The surface covered here is an acidic helix face, with a neighbouring strand and nearby loops, on a universal stress protein from Halobaculum. The binder is a nanobody, numbered sequentially along its chain. Every structure and every effect on binding described here is predicted by computation, not measured.

Target sequence: MSDVLLGTVVVPVASPDDARVTATALDEYVDDIDRVTVVHVIERSGAPPEETGEEGRTGVSDEALAAFETAFDGSDVEGRRVYSTDVVDGILDVAAEVGATAVVFTPREGGRLVRYLSGDVALRLVTEAPIPVISLPRSDAEA

Starting nanobody: QVQLQESGGGLVQPGGSLRLSCAASGTDFSNSMMGWYRQAPGKERELVASILRRGTFYYAESVEGRFTISRDNVKNTLYLQMNSLKPEDTAMYYCRDYQDESWGQGTQVTVSS

Predicted complex (target, then binder):
Amino acid sequence: MSDVLLGTVVVPVASPDDARVTATALDEYVDDIDRVTVVHVIERSGAPPEETGEEGRTGVSDEALAAFETAFDGSDVEGRRVYSTDVVDGILDVAAEVGATAVVFTPREGGRLVRYLSGDVALRLVTEAPIPVISLPRSDAEA
Amino acid sequence: QVQLQESGGGLVQPGGSLRLSCAASGTDFSNSMMGWYRQAPGKERELVASILRRGTFYYAESVEGRFTISRDNVKNTLYLQMNSLKPEDTAMYYCRDYQDESWGQGTQVTVSS
Repeated sequence: MSDVLLGTVVVPVASPDDARVTATALDEYVDDIDRVTVVHVIERSGAPPEETGEEGRTGVSDEALAAFETAFDGSDVEGRRVYSTDVVDGILDVAAEVGATAVVFTPREGGRLVRYLSGDVALRLVTEAPIPVISLPRSDAEA
Repeated sequence: QVQLQESGGGLVQPGGSLRLSCAASGTDFSNSMMGWYRQAPGKERELVASILRRGTFYYAESVEGRFTISRDNVKNTLYLQMNSLKPEDTAMYYCRDYQDESWGQGTQVTVSS
């Protein structure tokens, strides 16, 4: 049933704004969720000589993860920053590592573009994930 | 049956470098999720770095920018390059294969002036 579905969820986020939107949407289901792993994937190839390019991307990653943790009302939340040559592979790798029962995201909506999880990425998640991939409607008090 | 053997530990001064190796046998090495953990005296074992099935890397915040995980599928060996070592990196370091939930016996790293 649906209770097992949202047991341990992986929530990919792309930016602080995306994280806030996603956390707000997920709050509608907070009582159904046992654990959240919010993940930000830094797209990177090869071994990391990390000194270059990393400072800006790790800063955005830290802000996105913190924004989710601040906005989400649930108490069992873990943030993960990971590196992968492919965003979808990064999300699915984390899902496998934490034993996730679902991947949960919010789609692009309104004047806001969630580049990270729209278009080809969302399609690949749905087609490649070995667990349910759930698209949540945006939580909007005014709609 | 997975067998893991760590090596490369030792005594170094702060700022020094070490390279740990973990030789693996009995596993499909190229497709395994593997990682390095460490345990300081009186503390819980903590994840240091991992390399996941699809090639994703993870590093603990305390070692990010200083440590590099890698693997050599020809030699079936997982590596941890540790640079800019600090006294707080002192611990027993363990290799893990997540697929079989196997651990190595550990290799000691001691950083002291």

The nanobody starts with CDR2 lying across the target's Asp89 to Glu97 helix and Arg80 to Ser84 strand. Each mutant is compared with the parent sequence, the best design so far.

Problem: What happens with tryptophan in place of Arg54 and tyrosine in place of Thr56, both in CDR2?

Solution: The predicted loss is large, and no reliable pose emerges. In the parent, Arg54 forms a salt bridge with the target's Asp89, while Thr56 nestles between helix and strand and hydrogen-bonds to its Asp93. Lost charge or added bulk could be responsible.

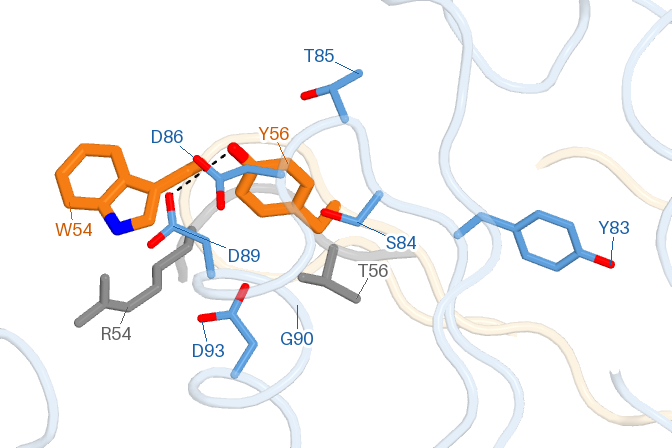
Tryptophan 54 and tyrosine 56 near the target's Asp89, Gly90 and Asp93, with old side chains gray, new ones orange and target residues blue. In every panel, a dashed line is a polar contact in that particular model; the text counts only contacts that most of the models share.

Problem: How does tryptophan in place of Leu52, in CDR2, fare?

Solution: It brings a large predicted loss. Leucine rests against the target's Asp93 and Glu97, whereas the mutant cannot be placed with confidence. The double ring may be too wide.

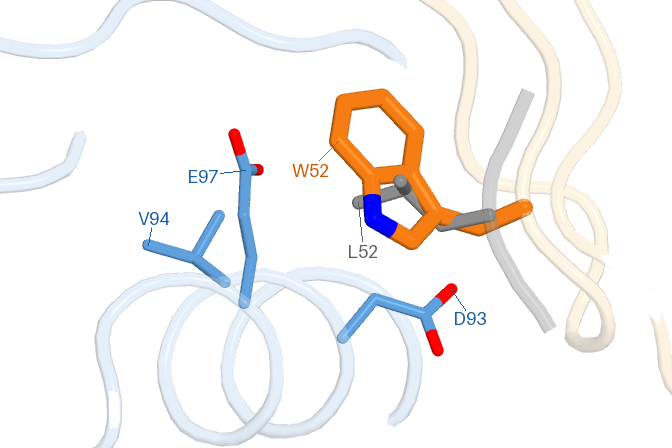
Tryptophan in place of Leu52, by the target's Asp93, Val94 and Glu97.

Problem: What about lysine in place of Leu52, with phenylalanine in place of Tyr59 in CDR2?

Solution: A large loss is predicted, with the pose uncertain. Lysine might seem suited to the acidic helix, but it replaces a branched, nonpolar side chain. Position 59, which lies against the target's Tyr83, also loses its hydroxyl, so the cause is unresolved.

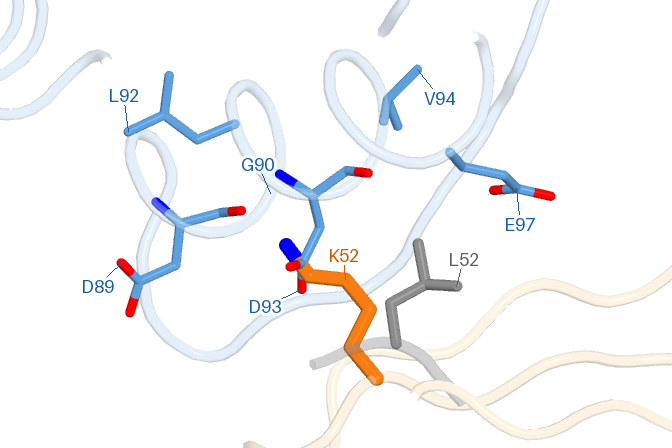
Lysine in place of Leu52, overlaid on the parent's pose near the target's Asp93 and Glu97.

Problem: What does asparagine in place of Phe57, in CDR2, do?

Solution: The result is a large predicted loss and no dependable pose. Phe57 hydrogen-bonds to the target's Tyr83, backbone to backbone. Asparagine could make that bond too, but may favor the extended conformation less or shield the bond less well.

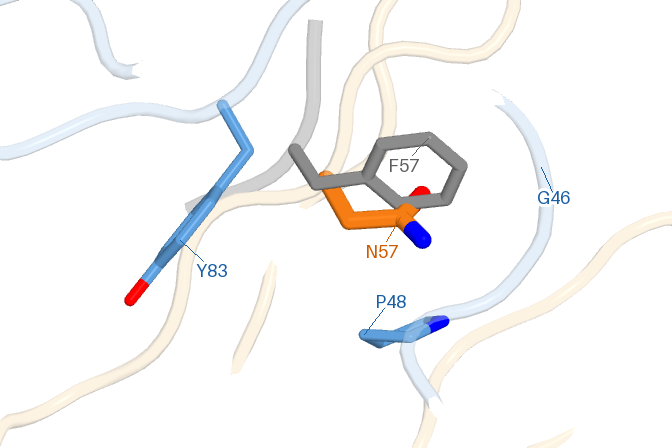
Asparagine in place of Phe57, overlaid on the parent's pose near the target's Pro48 and Tyr83.

Problem: What follows from serine in place of Arg53, in CDR2?

Solution: Predicted binding is essentially unchanged, and the parent stays. Arginine only grazes the target's Asp93 and Ala96, and serine still brushes Asp93. The charge here apparently contributes little.

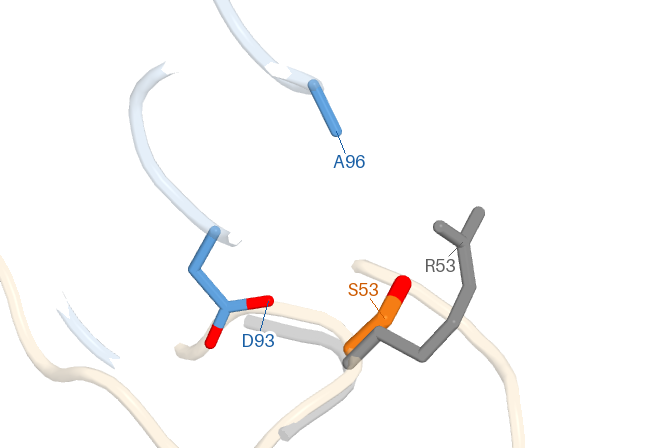
Serine in place of Arg53, near the target's Asp93 and Ala96.

Problem: How does tyrosine in place of Leu52 compare?

Solution: This is a predicted gain, and the mutant becomes the parent sequence. Tyrosine keeps leucine's packing against the target's Asp93 and Glu97 and adds hydrogen bonds to Arg80 and Glu97. Its ring probably fills the space while the hydroxyl reaches polar partners.

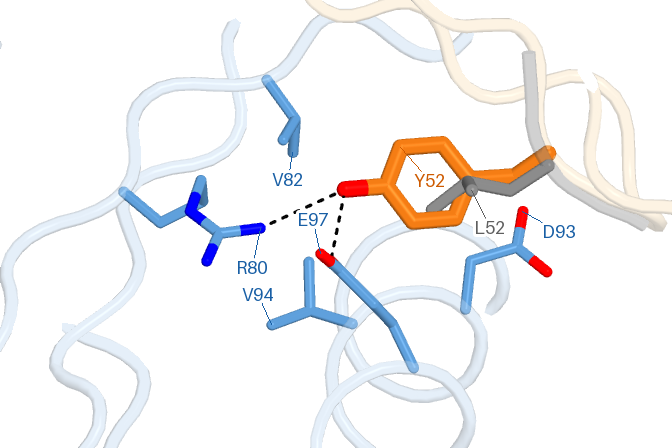
Tyrosine in place of Leu52, among the target's Arg80, Asp93 and Glu97.

Problem: What is the effect of histidine in place of Tyr52?

Solution: The model gives a large loss and settles on no pose. Histidine is shorter than tyrosine and more polar than leucine, so it may neither reach the target's Arg80 and Glu97 nor pack well on the helix.

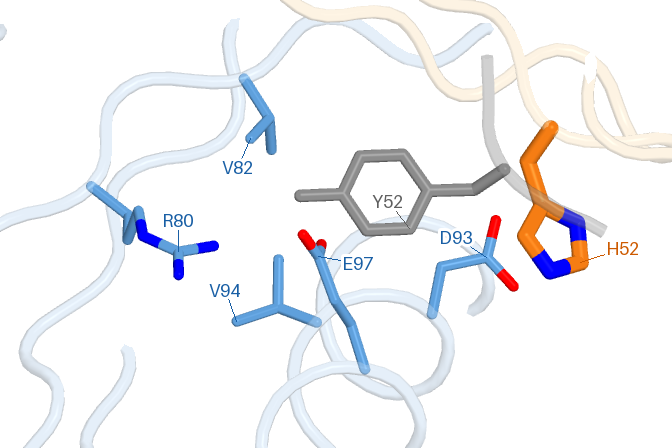
Histidine in place of Tyr52, near the target's Arg80, Val94 and Glu97.

Problem: What comes of lysine in place of Arg54?

Solution: A loss is predicted. Lysine keeps the backbone hydrogen bond to the target's Asp93 and still touches Asp89. It gives up the packing on Leu92 and the salt bridge that arginine makes with Asp93 in this parent. Arginine's broad, flat tip seems to matter beyond its charge.

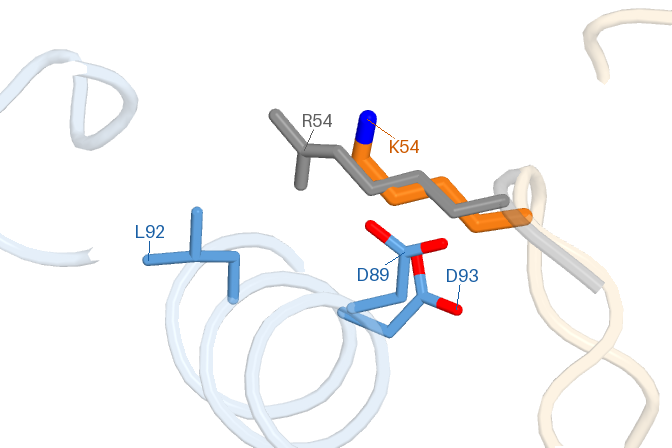
Lysine in place of Arg54, beside the target's Asp89, Leu92 and Asp93.

Problem: What happens with leucine in place of Phe57?

Solution: A predicted gain makes this the new parent sequence. The backbone hydrogen bond to the target's Tyr83 survives, while side-chain packing moves from Tyr83 to Arg44. Set beside asparagine, this suggests that the position needs nonpolar character but no ring.

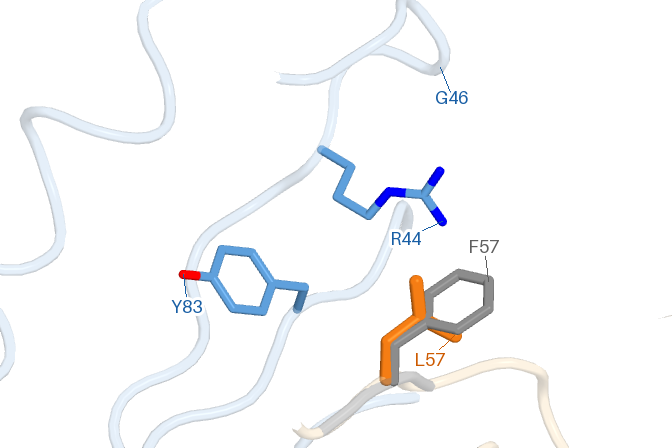
Leucine in place of Phe57, near the target's Arg44 and Tyr83.

Problem: How does leucine in place of Met33, in CDR1, fare with histidine in place of Tyr52?

Solution: The pair yields a large predicted loss and no trustworthy pose. Both original residues pack against the target's Glu97. Histidine alone had a similar effect earlier, so little can be inferred about leucine at 33.

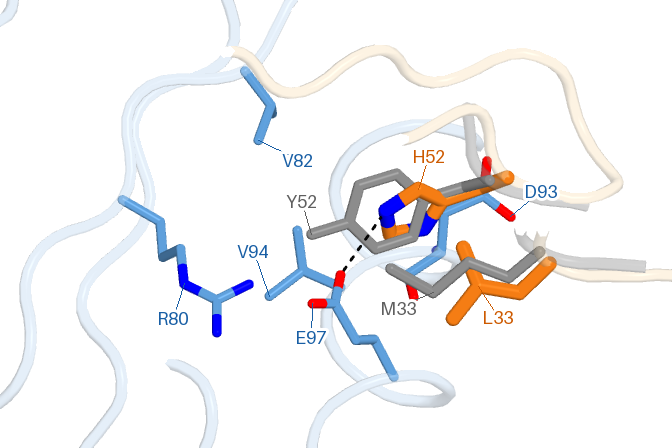
Leucine 33 and histidine 52, near the target's Asp93, Val94 and Glu97.

Problem: What about isoleucine in place of Arg53 and serine in place of Arg54?

Solution: The predicted loss is large, leaving the binder's placement unclear. Arg53 is peripheral, but Arg54 now forms salt bridges with the target's Asp89 and Asp93, which serine cannot replace. That is the likelier cause, though neither substitution is tested alone.

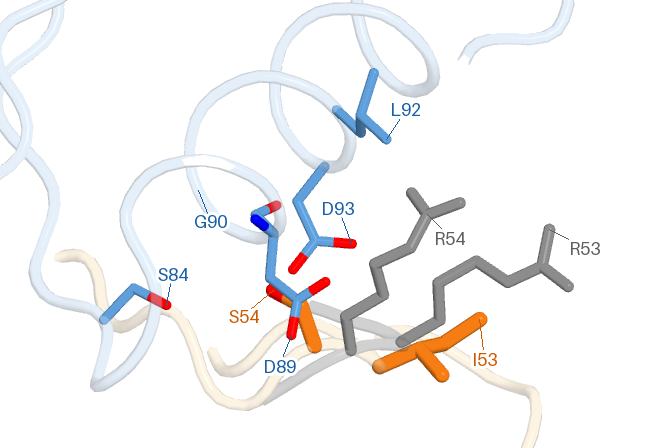
Isoleucine 53 and serine 54, overlaid on the parent's pose near the target's Asp89, Leu92 and Asp93.

Problem: What results from tyrosine in place of Arg54 and phenylalanine in place of Leu57?

Solution: They produce a large predicted loss, without a convincing pose. Tyrosine offers no charge to the target's aspartates, and phenylalanine undoes the earlier gain beside its Tyr83. Both probably contribute.

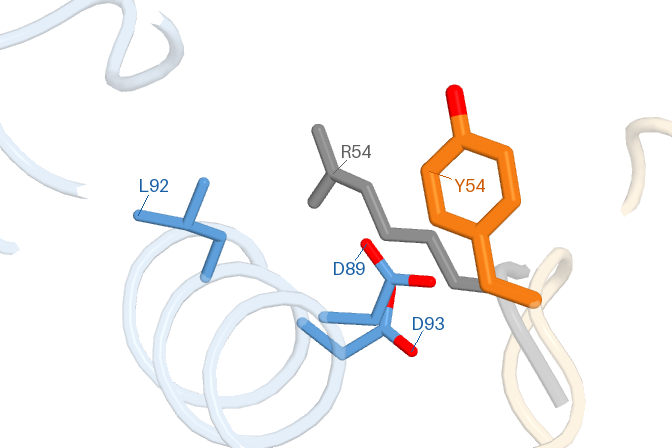
Tyrosine in place of Arg54, near the target's Asp89, Leu92 and Asp93.

Problem: What do alanine in place of Arg53 and leucine in place of Tyr58, in CDR2, do together?

Solution: They give a predicted gain, and both enter the parent sequence. Alanine, like arginine, merely skims the target's Asp93. Leucine keeps tyrosine's contact with the target's Val82, a fitting nonpolar partner, but not with Arg80. The binder's Tyr52 loses its hydrogen bond to Arg80, and framework Glu64 gains contact with the target's Thr58. These contacts do not clearly explain the gain, and neither substitution can be credited alone.

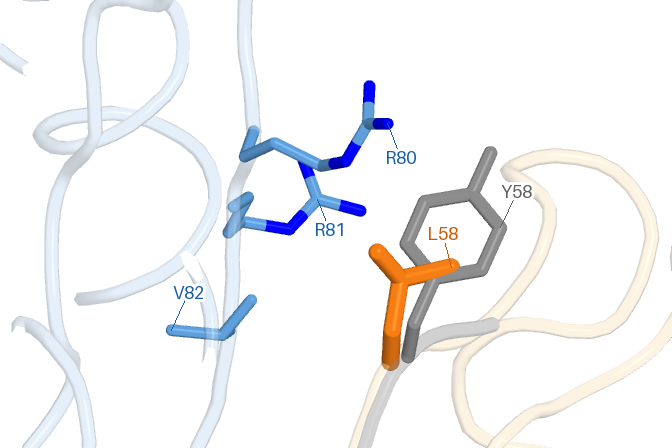
Leucine in place of Tyr58, by the target's Arg80, Arg81 and Val82.

Problem: How does arginine in place of Ala53 fare with tyrosine in place of Arg54?

Solution: The outcome is a predicted loss, although the binder's Tyr52 regains its bond to the target's Arg80. Tyrosine 54 keeps packing and a backbone hydrogen bond with the target's Asp93, but the salt bridges and contacts with Asp89 and Leu92 disappear. Arginine 53 hardly reaches the helix, so it apparently cannot stand in for its neighbour.

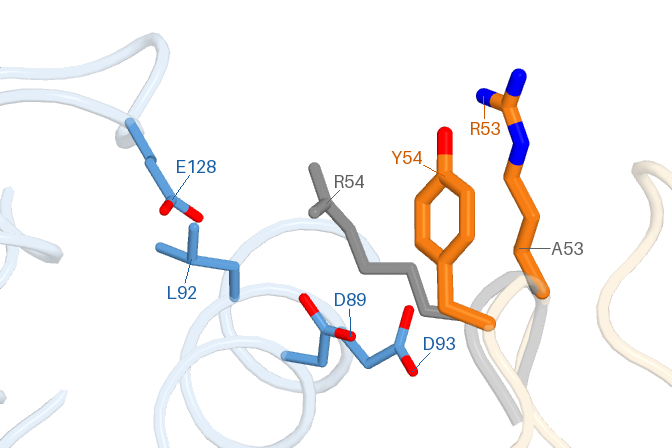
Arginine 53 and tyrosine 54, near the target's Asp89, Leu92 and Asp93.

Problem: What happens with glycine in place of both Tyr52 and Tyr59?

Solution: A loss is predicted, and the binder shifts. Position 52 gives up the target's Val94 and Glu97, and position 59 leaves its Tyr83. The binder's Ala53, Gly55 and Thr56 find new hydrogen bonds to the helix, but these seem not to repay the missing rings or Leu58's lost contact with the target's Val82.

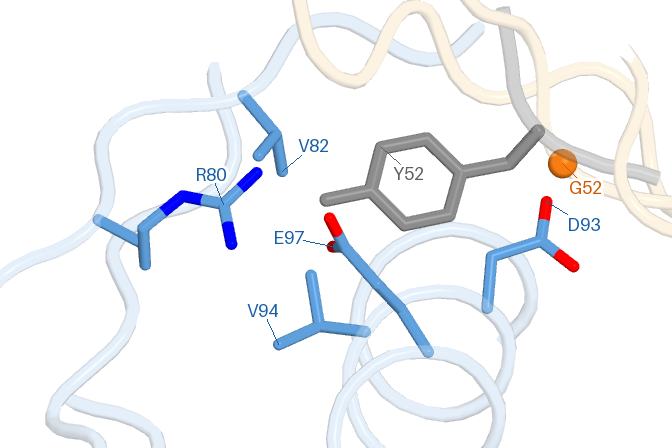
Glycine in place of Tyr52, near the target's Asp93, Val94 and Glu97.

The best design carries Tyr52, Ala53, Leu57 and Leu58. It shows a large predicted gain over the start, with a confidently modelled interface.

Final nanobody: QVQLQESGGGLVQPGGSLRLSCAASGTDFSNSMMGWYRQAPGKERELVASIYARGTLLYAESVEGRFTISRDNVKNTLYLQMNSLKPEDTAMYYCRDYQDESWGQGTQVTVSS

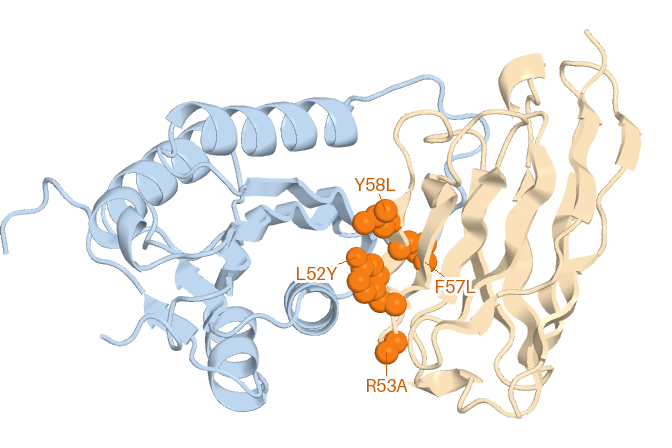
The final complex, with the target pale blue, the binder pale orange and side chains that differ from the start as orange spheres.

Against this target's acidic helix, the predictions favor arginine at binder position 54, pairing with Asp89 and Asp93, and tyrosine at 52, packing on the helix and hydrogen-bonding to Glu97. Position 53 tolerates small residues. Along the target's strand, they favor leucine at 57, whose backbone bonds to Tyr83, and accommodate leucine at 58 against Val82.

The binder's Thr56 between helix and strand, Tyr59 on the target's Tyr83 and Met33 on its Glu97 are reasonable to keep, though each is changed only alongside another residue. Framework Glu64, never varied, adds a salt bridge to the target's Arg81. The predictions disfavor tryptophan or histidine at 52, asparagine at 57, and every tested mutant lacking Arg54, even the one that keeps its positive charge.